The site on this ester cyclase from Pseudomonadota poses a problem of mixed chemistry. Aromatic and aliphatic side chains lie among acids, bases and amides, so a binder that covers the nonpolar surface also risks taking water away from groups that need polar partners.

The target sequence is: MLLRKVFRIGKNVRSLMEAQVPFGNGVAMRDRLNSKTGGPTMEKPLADIYRDYIACLNGQDWENLGHFVHQAVSHNGRAFGLAGYRAMLEQDFKAIPDLQFSIDLLVCEPPTVAARLAFDCTPVGVFLGLPVNGRKIQFAENVFYTFDNGLIKGVWSIIDKASIEAQL

The binder is a nanobody that starts as: EVQLVESGGGLVQPGGSLRLSCTTSTSFDNFFAMGWYRQAPGKQRELVASIFFGGSTDYADSMKGRFTISRDNARNTVFLEMNNLTTEDTAVYYCNAGRGLIGGGPEDYWGQGTQVTVSS

Backbone model:
Amino acid sequence: MLLRKVFRIGKNVRSLMEAQVPFGNGVAMRDRLNSKTGGPTMEKPLADIYRDYIACLNGQDWENLGHFVHQAVSHNGRAFGLAGYRAMLEQDFKAIPDLQFSIDLLVCEPPTVAARLAFDCTPVGVFLGLPVNGRKIQFAENVFYTFDNGLIKGVWSIIDKASIEAQL
Amino acid sequence: EVQLVESGGGLVQPGGSLRLSCTTSTSFDNFFAMGWYRQAPGKQRELVASIFFGGSTDYADSMKGRFTISRDNARNTVFLEMNNLTTEDTAVYYCNAGRGLIGGGPEDYWGQGTQVTVSS
């Protein structure tokens, strides 16, 4: 869990309590009714949660995957559950030992995140039906996520297969 | 091209047991999951059991304690042991394999199915 820096808006305490708008945890417009010093727990912005999730994947920190992914997660319409989602990722890193997720674009409209992920990696065999066979390739994945209480519950992704084909 | 071939179906009396097998044409390392589904006439296909990359398993609630999924990686074969069968287990049983997020896109592979009939 990454601690977010708290910054204070110069307002009196009573006004903060009556407004029911968090003033703690930064200068941000709408998210600052709370602080660590006396109010309810500050909620981390969804973009920061997503970046922590990507770090979890790149560190292959499977023991902590459940801090980011819902027990009932689905992927491209298939109900994977957390165990299936973990297994999918573990298989991906075995098939692509140098796999690294890099965020190229990130758009957050809670409870939805959209990302373009960039890859520069070396699949050891057939990848997306293509005979990559240990060639280093570059490609992108465009992905939408839905979150439920800060946990990924739905994932829809597509990989730019045509770009891979052009490199072979 | 992935091929899945089921075997082991047949006719069995209530209370009996069967073992289904599914052999794949490629290594299990190509899949994040393999599993068994079943479909009775006029009904939707339903999950029976899954075995994941790394070896963990999951079962539909109604199958827990009666059915066991396992695999033999050296033979690229997944098994379903079915015990205490009832007439409600009568269905075509299908082997399924799923590829991972990066490695395969949304590709599920299915066998042709093997009939299981539980009848006195």

No binding measurements enter this account, and every structure and outcome is a prediction. Numbering is sequential along each chain and follows no antibody scheme.

At the start, binder F32 in CDR1 rests on target F80, A87, M88 and Q91, while binder D29 meets target Q91 and K94. In CDR2, F52 covers target G84 and A87, and F53 lies against target E90 and K94. In CDR3, I102 reaches a hydrophobic cluster that includes target L99, F101, F119, F127 and F139, and D108 forms a salt bridge with target R78. Each variant is made from the best design so far, called the template.

## Variant 1: CDR1 and CDR3

The F31→K, F32→V, I102→V variant is predicted to associate far less readily than the template. Binder F31 only grazes target Q91, but F32 and I102 each cover a broad nonpolar patch. Valine offers less surface at both, a plausible cause, although the variant has no reliable pose to show it.

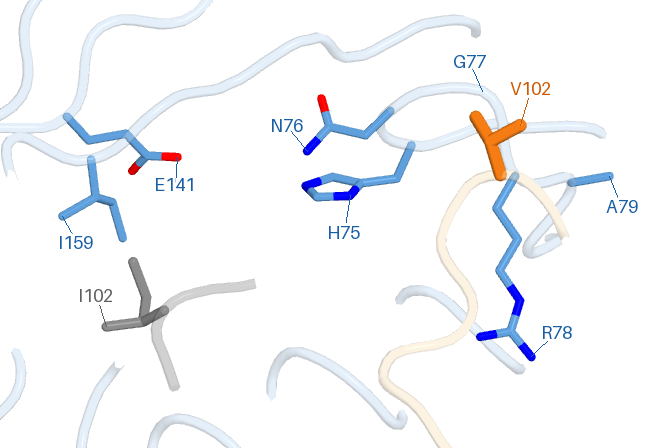
I102→V is overlaid on the template's pose near target H75, N76 and I159, with the old side chain gray, the new one orange and target residues blue. In every panel, a dashed line is a polar contact in that particular model; some don't hold up in repeat predictions, and the text doesn't count them.

## Variant 2: CDR1 and CDR2

Relative to the template, N30→H, F32→E and F52→L seem to strongly disfavor the modelled complex. Binder N30 has little contact to lose, whereas both phenylalanines lie on a target helix. The new side chains cannot be placed with confidence, but a carboxylate at position 32 would probably be costly beside target F80 and M88.

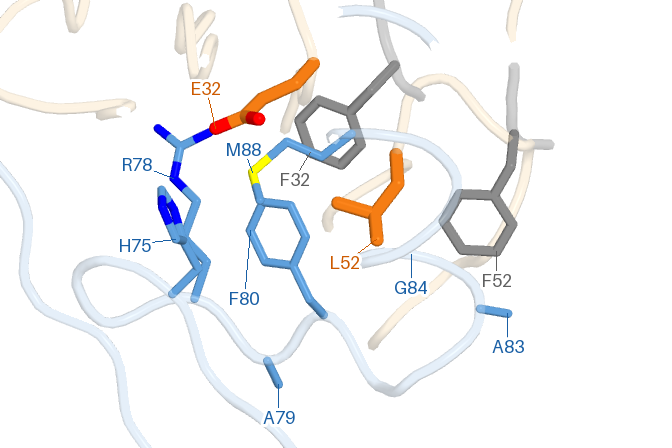
F32→E and F52→L are shown with target F80, A83, G84 and M88.

## Variant 3: CDR2 and CDR3

The F52→I, L101→R, G105→P variant is expected to engage the target less strongly than the template does. It alters the ring over target G84 and A87, a residue whose backbone bonds to target D92, and a glycine with no lasting contact. Without a dependable pose, the effects of shape, charge and loop stiffness cannot be separated.

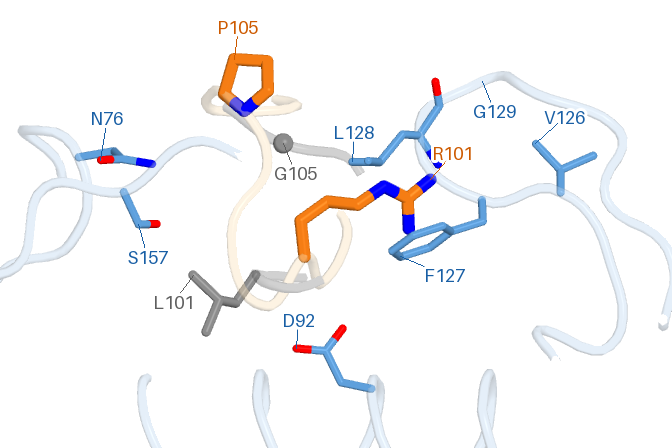
L101→R and G105→P appear with target N76, D92, F127 and L128.

## Variant 4: two phenylalanines

With F31→H and F53→E, the binder is predicted to associate much less readily than the template. Of the two original rings, F53 makes more contact, lying along target E90 and K94. Glutamate would give up that flat surface and might repel target E90, though no clear pose supports this inference.

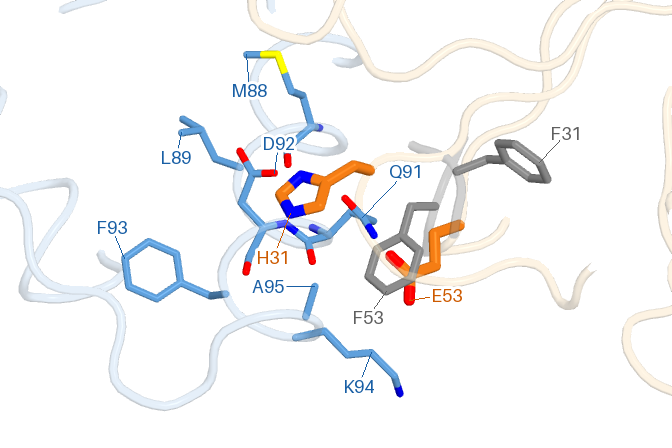
F53→E and F31→H are laid onto the template's pose beside target Q91, D92 and K94.

## Variant 5: three glycines

Together, G98→Y, G100→F and G104→W appear to disfavor complex formation in the prediction. Among these glycines only G100 is in light contact, with target M88, Q91 and D92. Three large rings may crowd the loop or restrict its turns, but their placement is uncertain.

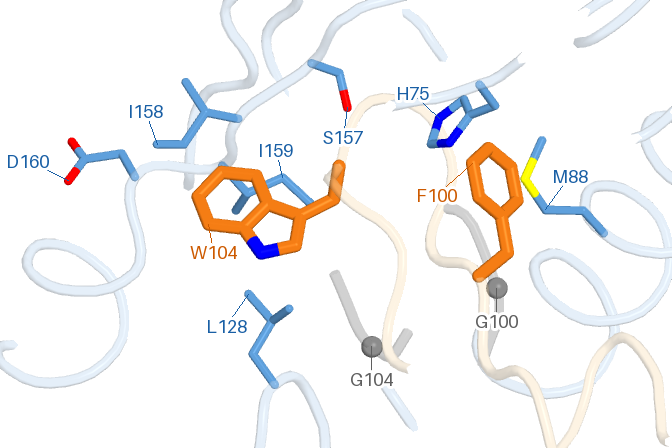
G100→F and G104→W are overlaid on the template's pose near target H75, M88 and I159.

## Variant 6: along CDR3

The G98→L, I102→L, G105→Y variant is predicted to engage the target more strongly than the template does. Binder L102 keeps the hydrophobic contacts of isoleucine, adds target I159 and makes a backbone hydrogen bond to target D92. Leucine branches farther from the backbone, which may fit the cluster better.

Where the glycines had no stable partners, Y105 now rests on target N76 and L98 brushes target R78 and F80. Binder F31 also gains a backbone bond to target Q91. The credit cannot be divided, and all three substitutions enter the template.

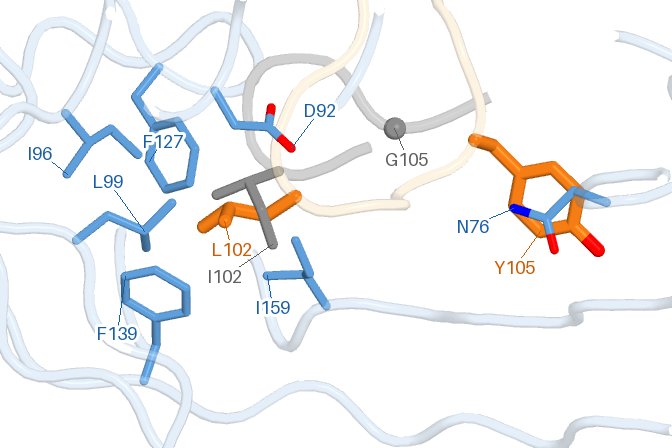
I102→L and G105→Y are shown with target N76, D92, F127, F139 and I159.

## Variant 7: positions 28, 101 and 104

With F28→L, L101→D and G104→S, the modelled binder associates more readily than the template. Binder L101 lay against target Q91, D92, A95 and F127, whereas D101 contacts target F127 and L128 and hydrogen-bonds to the L128 backbone. Position 104 goes from grazing target H75 and N76 to bonding with the backbone of target I159.

Short polar side chains may suit these spots because main-chain partners are within reach. Binder R99 gains a bond to the backbone of target V126, while binder F31 loses its bond. Position 28 has no steady contact before or after. All three substitutions are carried forward.

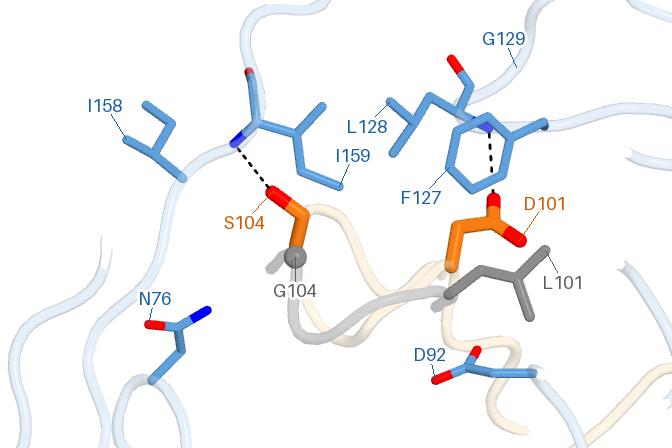
L101→D and G104→S appear with target F127, L128 and I159.

## Variant 8: positions 52, 96 and 108

Relative to the template, F52→E, N96→W and D108→Y are computed to disfavor complex formation sharply. A charge replaces the ring over target A83, G84 and A87, and the salt bridge to target R78 loses its acid. Binder N96 had no regular target partner. No trustworthy pose emerges, but glutamate seems poorly matched to that small nonpolar patch.

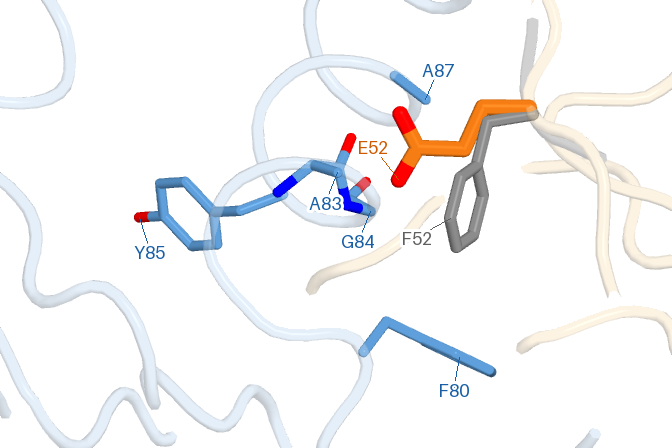
F52→E is laid onto the template's pose by target A83, G84 and A87.

## Variant 9: positions 52 and 101

The F52→T, D101→R variant is expected to engage the target far less strongly than the template does. Binder T52 retains target A83 and A87 but loses G84. Binder R101 touches only target F127, and the backbone bond is gone, perhaps because arginine cannot accept it as aspartate can. The pose shifts, and binder D29 and F53 lose their salt bridge and packing, respectively, with target K94.

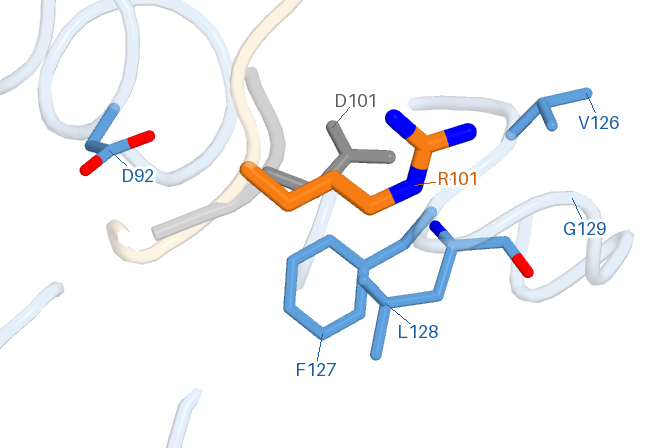
D101→R is shown beside target V126, F127 and L128.

## Variant 10: positions 101, 103 and 108

Carrying D101→F, G103→N and D108→Y, the binder is predicted to associate about as readily as the template. The new phenylalanine trades the bond to target L128 for packing in the hydrophobic cluster. Binder N103 adds packing on target H75 and F80, and Y108 replaces the salt bridge to target R78 with a hydrogen bond and packing. Binder R99 loses its bond to target V126. Gains and losses may cancel, and the template is unchanged.

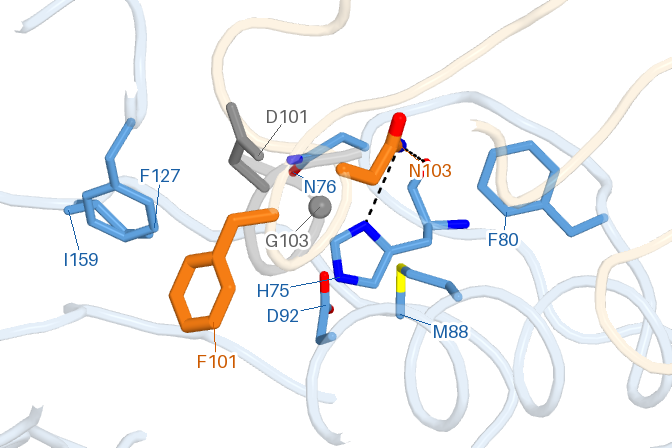
D101→F and G103→N appear with target H75, N76, F80, D92 and F127.

## Variant 11: positions 102 and 108

Compared with the template, L102→V and D108→Y seem to greatly disfavor the predicted complex. Binder V102 keeps target D92 but loses the entire hydrophobic cluster, and the pose shifts. Binder Y108 meets target R78 as it does in variant 10, where there is no net penalty, so the shorter side chain at 102 is the likelier cause.

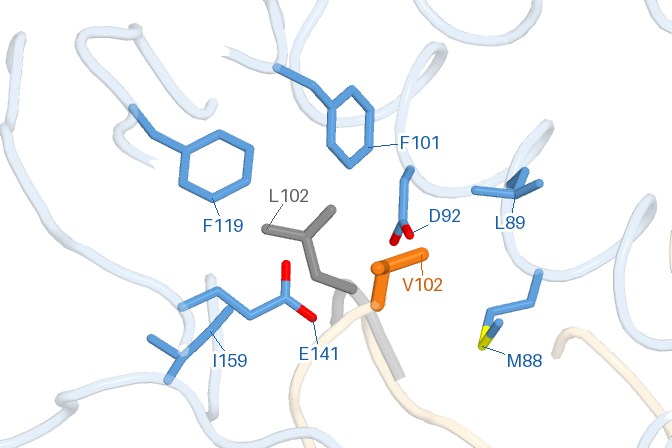
L102→V is shown with target D92, F101, F119 and I159.

## Variant 12: positions 52 and 106

The F52→L, P106→V variant is computed to engage the target more strongly than the template does. In a shifted pose, binder L52 keeps target A83 and A87 and exchanges G84 for F23. Binder V106 settles against target R78, which proline only skimmed.

The new packing may outweigh the loss of hydrogen bonds from binder G103 and S104 to target N76 and I159. Both substitutions join the template. F52→L also occurs in variant 2, suggesting that its companions or the earlier context caused that loss.

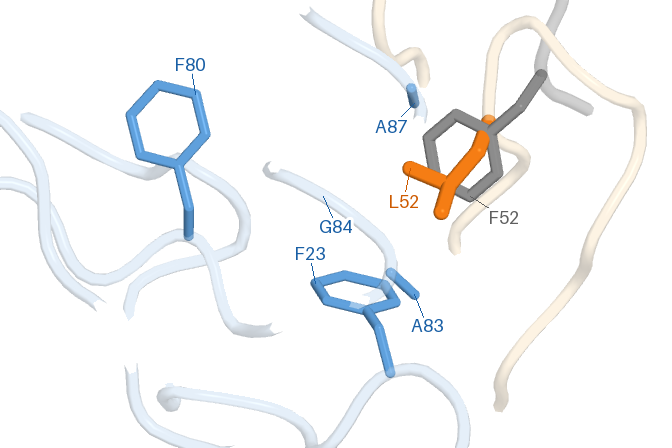
F52→L appears with target F23, A83, G84 and A87.

## Variant 13: positions 53, 98 and 101

With F53→I, L98→Y and D101→E, the binder is expected to associate far less readily than the template. Binder E101 preserves the contacts of aspartate. Position 53, however, leaves target E90, Q91 and K94 for A87, and position 98 leaves target L16 for R78. As the pose moves, binder D29 loses its bonds to target Q91 and K94, so a loosened hold on this helix is a reasonable explanation.

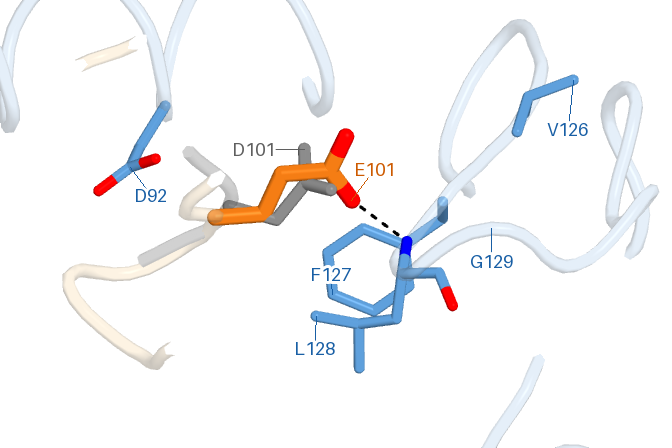
D101→E is shown beside target F127, L128 and G129.

## Variant 14: positions 32, 53 and 98

The combination of F32→Y, F53→R and L98→R is predicted to disfavor complex formation heavily. It adds a hydroxyl to a ring seated among target L16, F80 and M88, and puts positive charges at positions that faced target K94 and L16. Any of these could be costly, and the bound arrangement is too uncertain to decide.

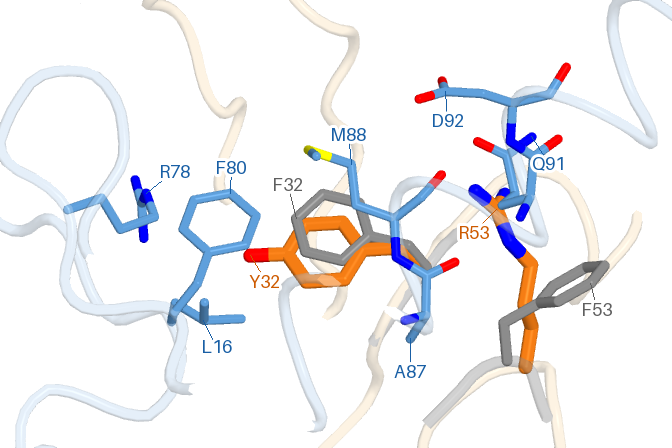
F32→Y and F53→R are overlaid on the template's pose with target L16, F80, M88 and Q91.

## Variant 15: positions 31 and 102

The F31→A, L102→P variant has much weaker modelled engagement than the template. Binder F31 hardly meets the target, while L102 both fills the cluster and bonds to target D92 through its backbone. Proline is shorter and has no amide hydrogen, so it could compromise both roles, although no reliable pose is available.

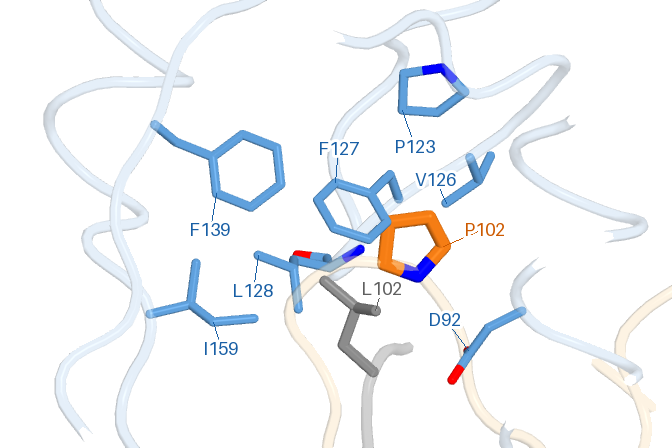
L102→P is laid onto the template's pose near target D92, F127, F139 and I159.

## Variant 16: positions 33, 58 and 103

With A33→I, D58→Y and G103→D, the binder is predicted to associate far less readily than the template. Positions 33 and 58 make at most marginal contact before and after. The pose shifts, and the backbone bond from position 103 moves from target H75 to N76. Some packing is even gained elsewhere, so the contacts do not explain the loss.

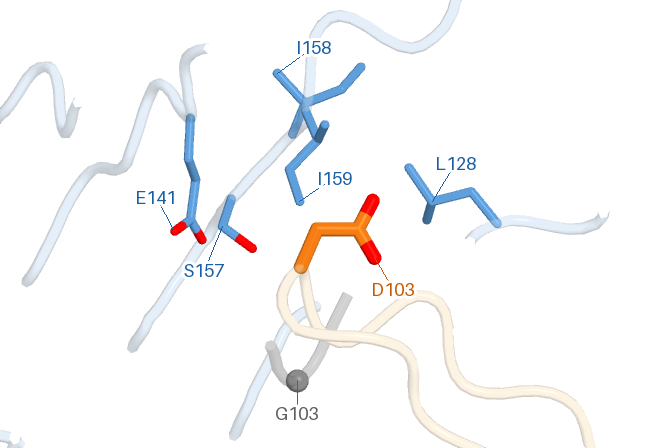
G103→D is shown near target E141, S157 and I159, with the template laid onto the variant's pose.

## The resulting design and its interface

The best design overall is variant 12, with far better predicted binding than the start and a confidently modelled interface. It carries F28→L, F52→L, G98→L, L101→D, I102→L, G104→S, G105→Y and P106→V.

Its sequence is: EVQLVESGGGLVQPGGSLRLSCTTSTSLDNFFAMGWYRQAPGKQRELVASILFGGSTDYADSMKGRFTISRDNARNTVFLEMNNLTTEDTAVYYCNALRGDLGSYVEDYWGQGTQVTVSS

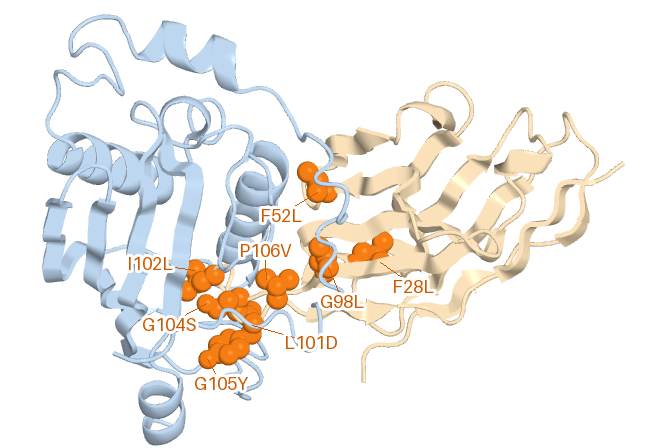
The whole final complex has the target in pale blue and the binder in pale orange, with side chains that differ from the start as orange spheres.

The predictions favor leucine at binder position 102, long enough to reach target F101, F119, F127 and F139 while its backbone bonds to target D92. They also favor keeping binder F32 and F53 on the helix around target Q91, with binder D29 paired to target K94 and leucine at 52 beside target F23, A83 and A87.

Around this core, the preferred design uses D101, R99 and G103 to bond with the target backbone, and V106 and D108 to meet target R78. Binder L98 and framework residues Y37, L47 and S50 cover target S15 to M17. Positions 101 and 108 appear to allow some latitude, since one variant with aromatics at both holds level.

The predictions argue against valine or proline at 102, replacing the phenylalanines at 32 and 53, polar side chains at 52, and arginine at 101. Each of these preferences is inferred from substitutions made in combination.